# Shaping a nanobody against an MmyB-like ligand-binding domain

Leucines and prolines offer greasy surfaces to cover, while a glutamate, a glutamine and exposed backbone need polar partners if water is pushed aside. This site mixes both kinds of chemistry. It belongs to the MmyB-like transcription regulator ligand binding domain-containing protein of Microbacterium sp. 1.5R, and the binder is a nanobody. All structures and binding effects described here are computed, not measured.

Target sequence: MHAAIPALPEHDPAVVLTSRLDVVHANRRWSALHEPLIEDRNIARMVFLDPLASRFFVHRRHEQSDVVAALNDAASDAARRAEMQSLVEDLDAGNPDFRRLYAGPGLRPLRRDRYIVRHPQIGPLRFVRRTRQVGPYLLRVCTPTSETDRSLALLDLL

Starting nanobody: QVQLQESGGGLVQPGGSLRLSCAASGSGVNIKNIGWYRQDPGKGRELVALIKSGGETGYAGSVKGRFTISRDNAKNTVYLEMSSLKPEDTAVYYCNAAGRDARGIYVNFWGQGTQVTVSS

Folding the sequences together gives this model.
Amino acid sequence: MHAAIPALPEHDPAVVLTSRLDVVHANRRWSALHEPLIEDRNIARMVFLDPLASRFFVHRRHEQSDVVAALNDAASDAARRAEMQSLVEDLDAGNPDFRRLYAGPGLRPLRRDRYIVRHPQIGPLRFVRRTRQVGPYLLRVCTPTSETDRSLALLDLL
Amino acid sequence: QVQLQESGGGLVQPGGSLRLSCAASGSGVNIKNIGWYRQDPGKGRELVALIKSGGETGYAGSVKGRFTISRDNAKNTVYLEMSSLKPEDTAVYYCNAAGRDARGIYVNFWGQGTQVTVSS
Repeated sequence: MHAAIPALPEHDPAVVLTSRLDVVHANRRWSALHEPLIEDRNIARMVFLDPLASRFFVHRRHEQSDVVAALNDAASDAARRAEMQSLVEDLDAGNPDFRRLYAGPGLRPLRRDRYIVRHPQIGPLRFVRRTRQVGPYLLRVCTPTSETDRSLALLDLL
Repeated sequence: QVQLQESGGGLVQPGGSLRLSCAASGSGVNIKNIGWYRQDPGKGRELVALIKSGGETGYAGSVKGRFTISRDNAKNTVYLEMSSLKPEDTAVYYCNAAGRDARGIYVNFWGQGTQVTVSS
């Protein structure tokens, strides 16, 4: 059973994710923004396991909490939990903060629109991030703040 | 490990020209791009010009048309030709090389900087 993959905007960095946060499709600017990371096929791996995560994510603890809440939402039944088992095992083995957060109540902050990263060559980049469910997918769009918009063009060079 | 050595800075009058050089040495890194950055006292470093391994270049708006980045692969050296220099171009200029090591992990390297002073 295949649902249509949502279209991505051209300007703002954007990505289509599965419910377990696997990257299905990303536009050029999203890929360029995250290119310094090696765990670039799954947001949870990116936030918990990437060797650059602590330098790249300005609010890494917030990103970790959002990921755990999203994974708990995705594990709504036994079949979904089975699909996630290898990911959860890898995260648990690779980062002790994951085990602690995932074993807890898994609560997500109600509103977290800010996405702030420190790109190793461009510096701080600030976005308003919105995530929307589209069928079985999540569509995530990172709209740059006015000061970030000028720096976003530098990503096209990378 | 990559080492970068900048040279070519100095004192120059407004309207003058300088050429900065960034000589790269070392191994174990697949370099994707080399860039020039500058830092005013009390401020962060700002990307000035970038050259990718494929030869594409880009410039900050404040220097476009006045600065040219280029590469000599035989000498493993990147140049920044600066012309029509203004007092606001006064800064320490840093070379940066970015790429991935043998494990695929993103790395970058900085030189120690070279001072450019445009007399007022």

Numbering runs sequentially along each chain and follows no antibody scheme. Each round makes one mutation in the running best and is compared with it.

## CDR3 around the target's Glu35 and Pro36

What does Tyr106Gln do in the binder's CDR3 loop? Predicted binding is about unchanged, and the starting design remains the running best. Tyrosine lies against the target's Pro36, Leu52, Pro120 and Gln121 and hydrogen-bonds to Gln121. Glutamine keeps only the Pro36 contact, so the contacts do not explain why it is tolerated.

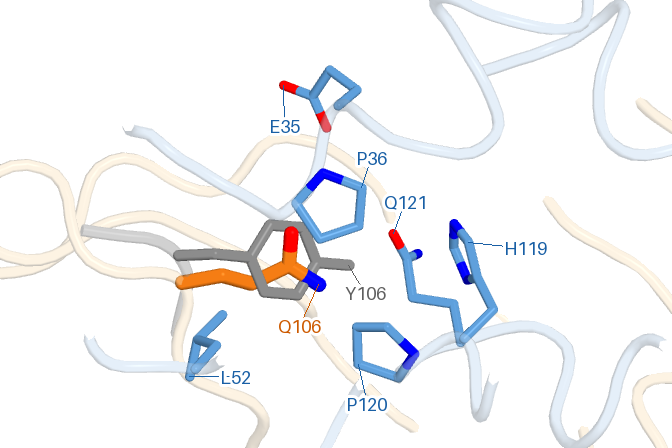
Tyr106Gln near target Pro36, Leu52, Pro120 and Gln121, with the old side chain gray, the new one orange and target residues blue. Here and below, any dashes link polar atoms that lie close in one sampled model; some don't hold up in repeat predictions, and the text doesn't count them.

How does Arg100Leu fare in the same loop? It is predicted to destabilize the complex greatly and is dropped. Arginine forms a salt bridge with the target's Glu35 and hydrogen-bonds to its backbone. Leucine's side chain can do neither, and the variant cannot be placed reliably.

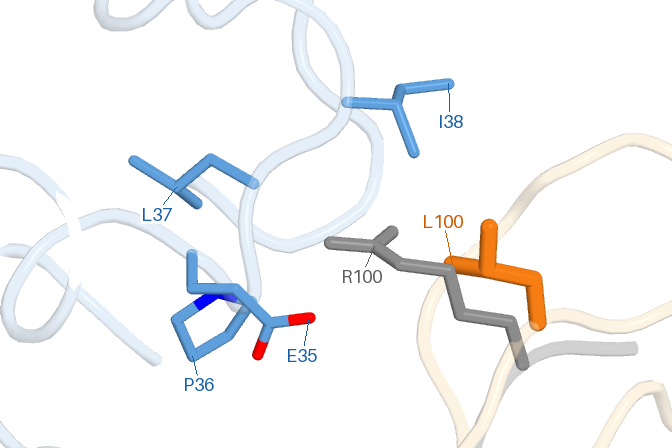
Arg100Leu beside target Glu35, Pro36, Leu37 and Ile38.

What about an aromatic ring there, with Arg100Trp? The predicted effect is roughly neutral, so arginine stays. Tryptophan rests against the target's Glu35, while binder Tyr106 loses its packing with Leu52 and Gln121. The broad ring may make up for the lost polar bonds.

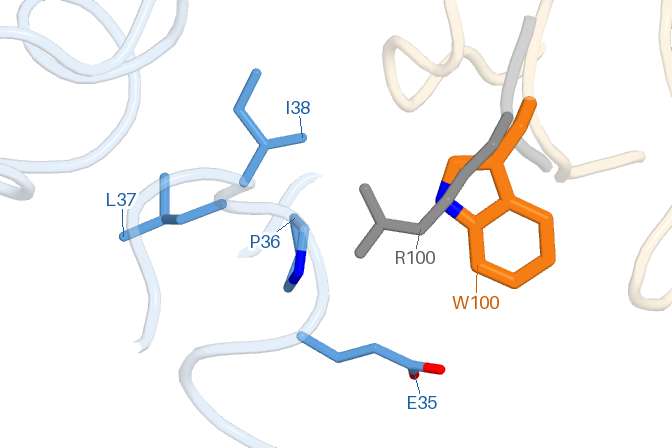
Arg100Trp beside target Glu35, Pro36, Leu37 and Ile38.

What follows when Tyr106Arg introduces a charge? The calculation strongly disfavors it, and tyrosine remains. No trustworthy arrangement emerges to replace the ring's contacts. Since neutral glutamine is tolerated, arginine's charge or length probably suits the target's proline and leucine patch poorly.

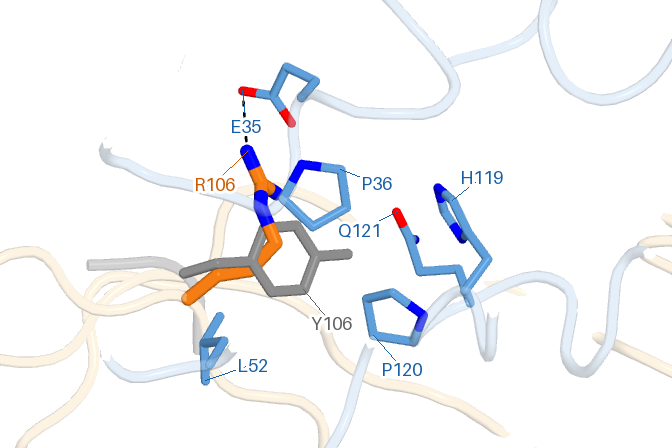
Tyr106Arg among target Pro36, Leu52, Pro120 and Gln121.

## The target's terminal leucines and Gln121

What does trimming CDR2 with Lys52Ala do? It is predicted to weaken binding and is not kept. Lysine lies along the target's Leu157 and Leu158 and hydrogen-bonds to the Leu157 backbone. Alanine only grazes Leu157, and binder Leu50 loses contact with Leu158, suggesting that the long side chain helps hold the target's tail.

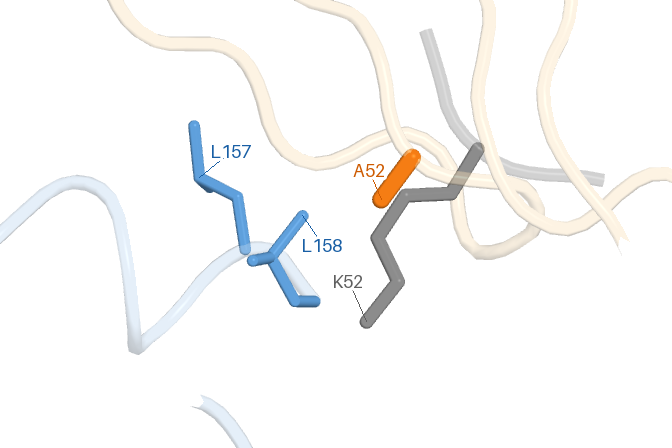
Lys52Ala next to target Leu157 and Leu158.

How is Ala98Leu received at the base of CDR3? Its predicted effect is strongly negative, so alanine stays. The original methyl group sits against the target's Gln121, whereas the leucine variant has no dependable bound structure. The larger side chain may simply lack room.

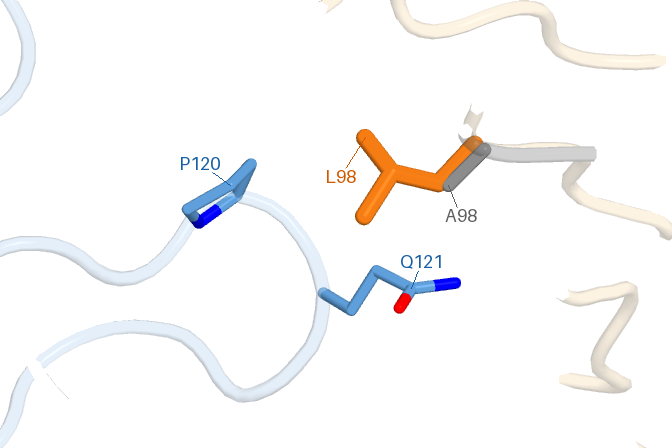
Ala98Leu next to target Pro120 and Gln121.

What comes of Gly58Ser in CDR2? It is predicted to strengthen binding and becomes part of the running best. Glycine hardly reaches the target's Leu157, but serine nestles against it and hydrogen-bonds to its backbone. That gain apparently outweighs the lost contact between binder Leu47 and target Leu154.

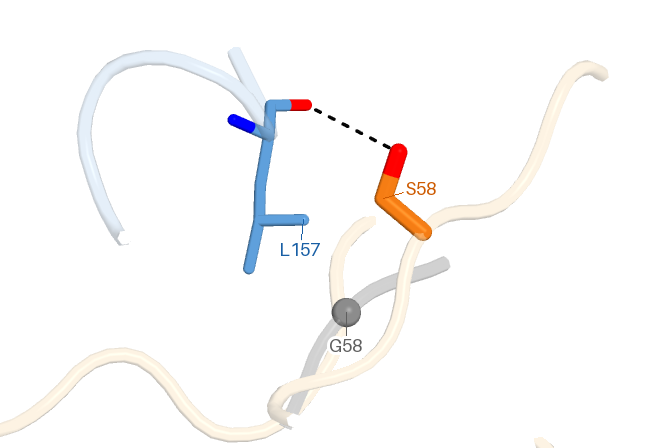
Gly58Ser beside target Leu157.

How does CDR1 respond to Asn33Phe? A large destabilization of the complex is predicted, and asparagine is retained. Phenylalanine touches the target's Gln121 and Leu158 but gives up asparagine's hydrogen bond to Gln121. Binder Leu50 also loses contact with Leu158, and binder Ala98 with Gln121, so the ring seems to displace its neighbors as well as remove a polar partner.

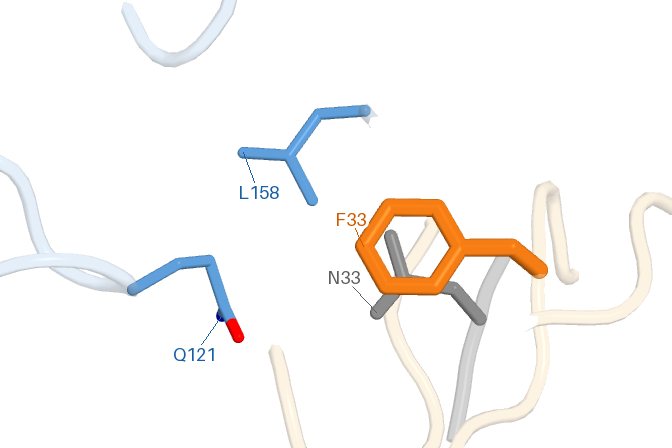
Asn33Phe with target Gln121 and Leu158.

## CDR3 facing the target's Glu35 and Gln121

What does Arg100Tyr bring? It is predicted to weaken binding sharply and is set aside. Arginine's bonds to the target's Glu35 give way to an uncertain placement. Given tryptophan's earlier result, an aromatic ring as such does not appear sufficient here.

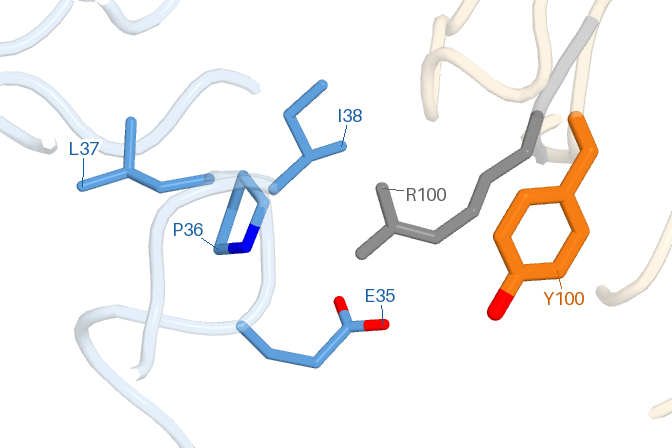
Arg100Tyr, laid onto the earlier design's pose, near target Glu35, Pro36, Leu37 and Ile38.

And if Arg100Gly removes the side chain? The predicted effect is strongly negative, leaving arginine in place. Glycine makes no lasting contact with the target, so nothing replaces the salt bridge to Glu35. Extra loop flexibility may add to the cost.

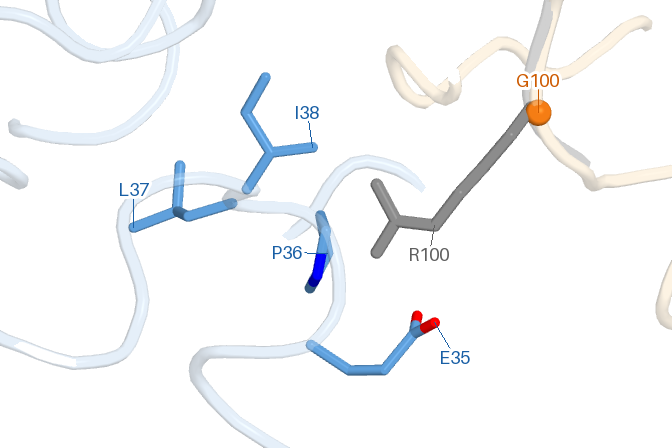
Arg100Gly near target Glu35, Pro36, Leu37 and Ile38.

Where does Ala98Val lead? It is heavily disfavored by the calculation and is discarded. Valine touches the target's Gln121 just as alanine does, so the contacts alone give no reason. Together with leucine's result, this suggests a space too tight for branched side chains.

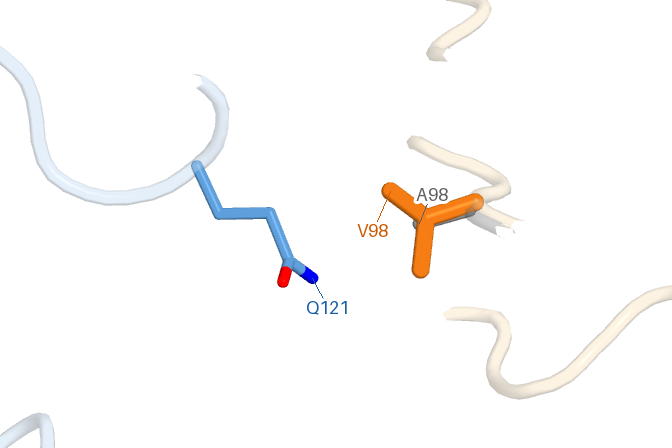
Ala98Val beside target Gln121.

## CDR2 along the target's Leu157 and Leu158

What is the effect of Leu50Trp? The mutation is predicted to destabilize the complex severely, so leucine stays. Leucine makes a hydrophobic contact with the target's Leu158, while the tryptophan variant cannot be positioned with confidence. Its bulk is a plausible cause.

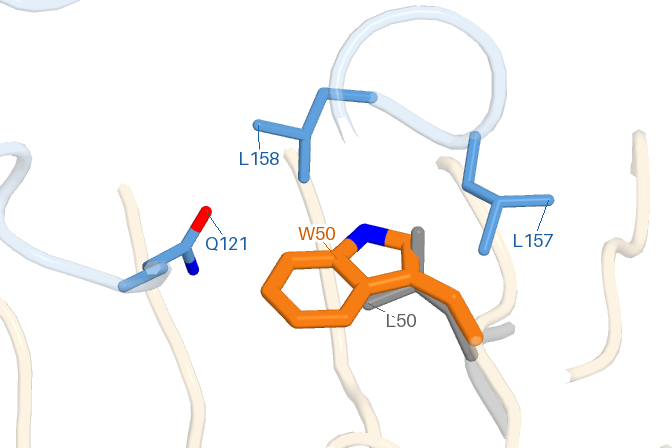
Leu50Trp with target Gln121, Leu157 and Leu158.

How does a short polar residue perform in Lys52Ser? Binding is predicted to weaken, and lysine is kept. In the running best, lysine now hydrogen-bonds to the backbone of the target's Leu158. Serine finds no consistent partner, and framework Tyr37 of the binder loses its packing against target Gln121. As with alanine, reach seems to be missing, though charge may matter too.

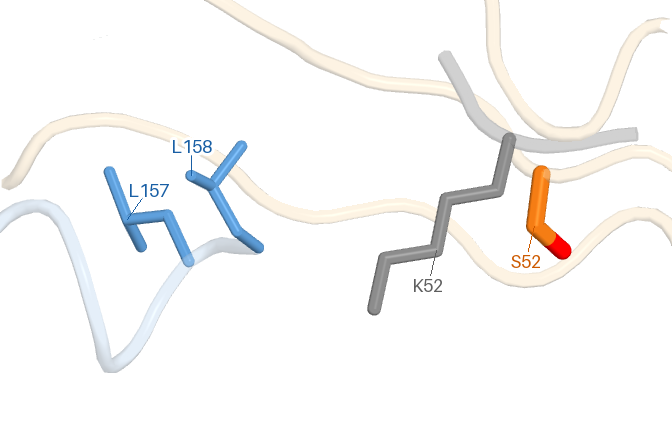
Lys52Ser next to target Leu157 and Leu158.

What happens when Ser58Ile exchanges a hydroxyl for hydrocarbon? The calculation disfavors it, and serine carries on. Isoleucine still touches the target's Leu157 but loses the backbone hydrogen bond. Binder Leu47 shifts from Leu157 back to Leu154, and binder Lys52 regains its bond to the Leu157 backbone, apparently without repaying the loss.

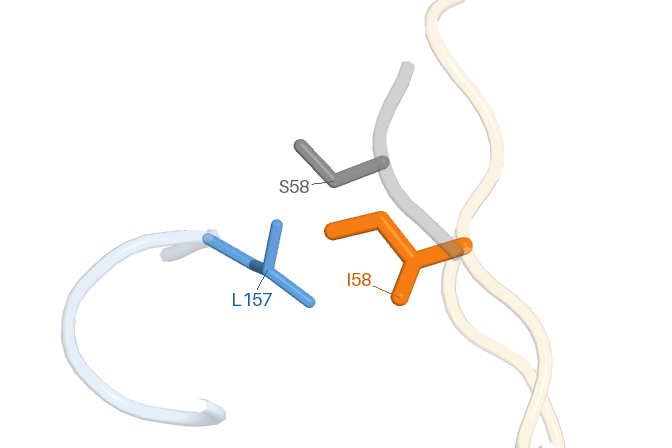
Ser58Ile beside target Leu157.

## CDR3 on the proline and leucine patch

What does Tyr106Phe change? It is predicted to stabilize the complex and joins the running best. Phenylalanine keeps the ring's contacts with the target's Pro36, Leu52, Pro120 and Gln121, losing the hydrogen bond to Gln121. Perhaps stripping water from tyrosine's hydroxyl costs more than that bond returns on this mostly nonpolar patch.

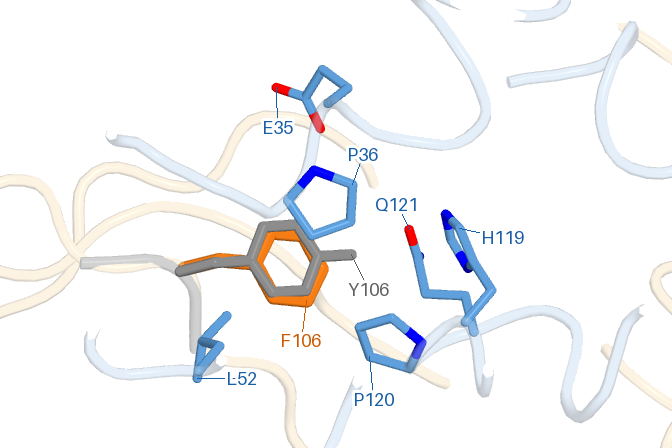
Tyr106Phe among target Pro36, Leu52, Pro120 and Gln121.

## The whole interface

The best design overall is Gly58Ser+Tyr106Phe. It is predicted to bind much more strongly than the starting nanobody, with moderate confidence in the modelled interface.

Final nanobody: QVQLQESGGGLVQPGGSLRLSCAASGSGVNIKNIGWYRQDPGKGRELVALIKSGGETSYAGSVKGRFTISRDNAKNTVYLEMSSLKPEDTAVYYCNAAGRDARGIFVNFWGQGTQVTVSS

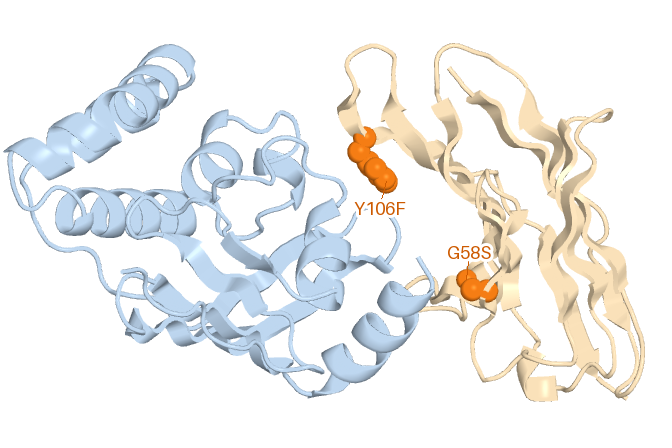
The final complex, with the target pale blue, the binder pale orange and its Ser58 and Phe106 side chains as orange spheres.

Around the target's Gln121, the predictions favor a snug polar setting. Binder Asn33, Tyr37 and Asn96 hydrogen-bond to it, small Ala98 fits alongside, and Asn108 bonds to the backbone of target Pro120. Of these binder positions only 33 and 98 are varied, and added bulk is strongly disfavored at both.

At the target's terminal leucines, the predictions favor modest hydrophobic packing combined with backbone hydrogen bonds. For the binder, that means leucine at 50, a long lysine at 52 and a small hydroxyl-bearing serine at 58. They argue against tryptophan at 50, short residues at 52 and isoleucine at 58.

In the binder's CDR3, the calculation favors arginine at 100, opposite the target's Glu35. Tryptophan is comparable, while leucine, tyrosine and glycine are best avoided. At 106 it favors a nonpolar phenylalanine ring over the proline and leucine patch, tolerates tyrosine or glutamine, and strongly disfavors arginine.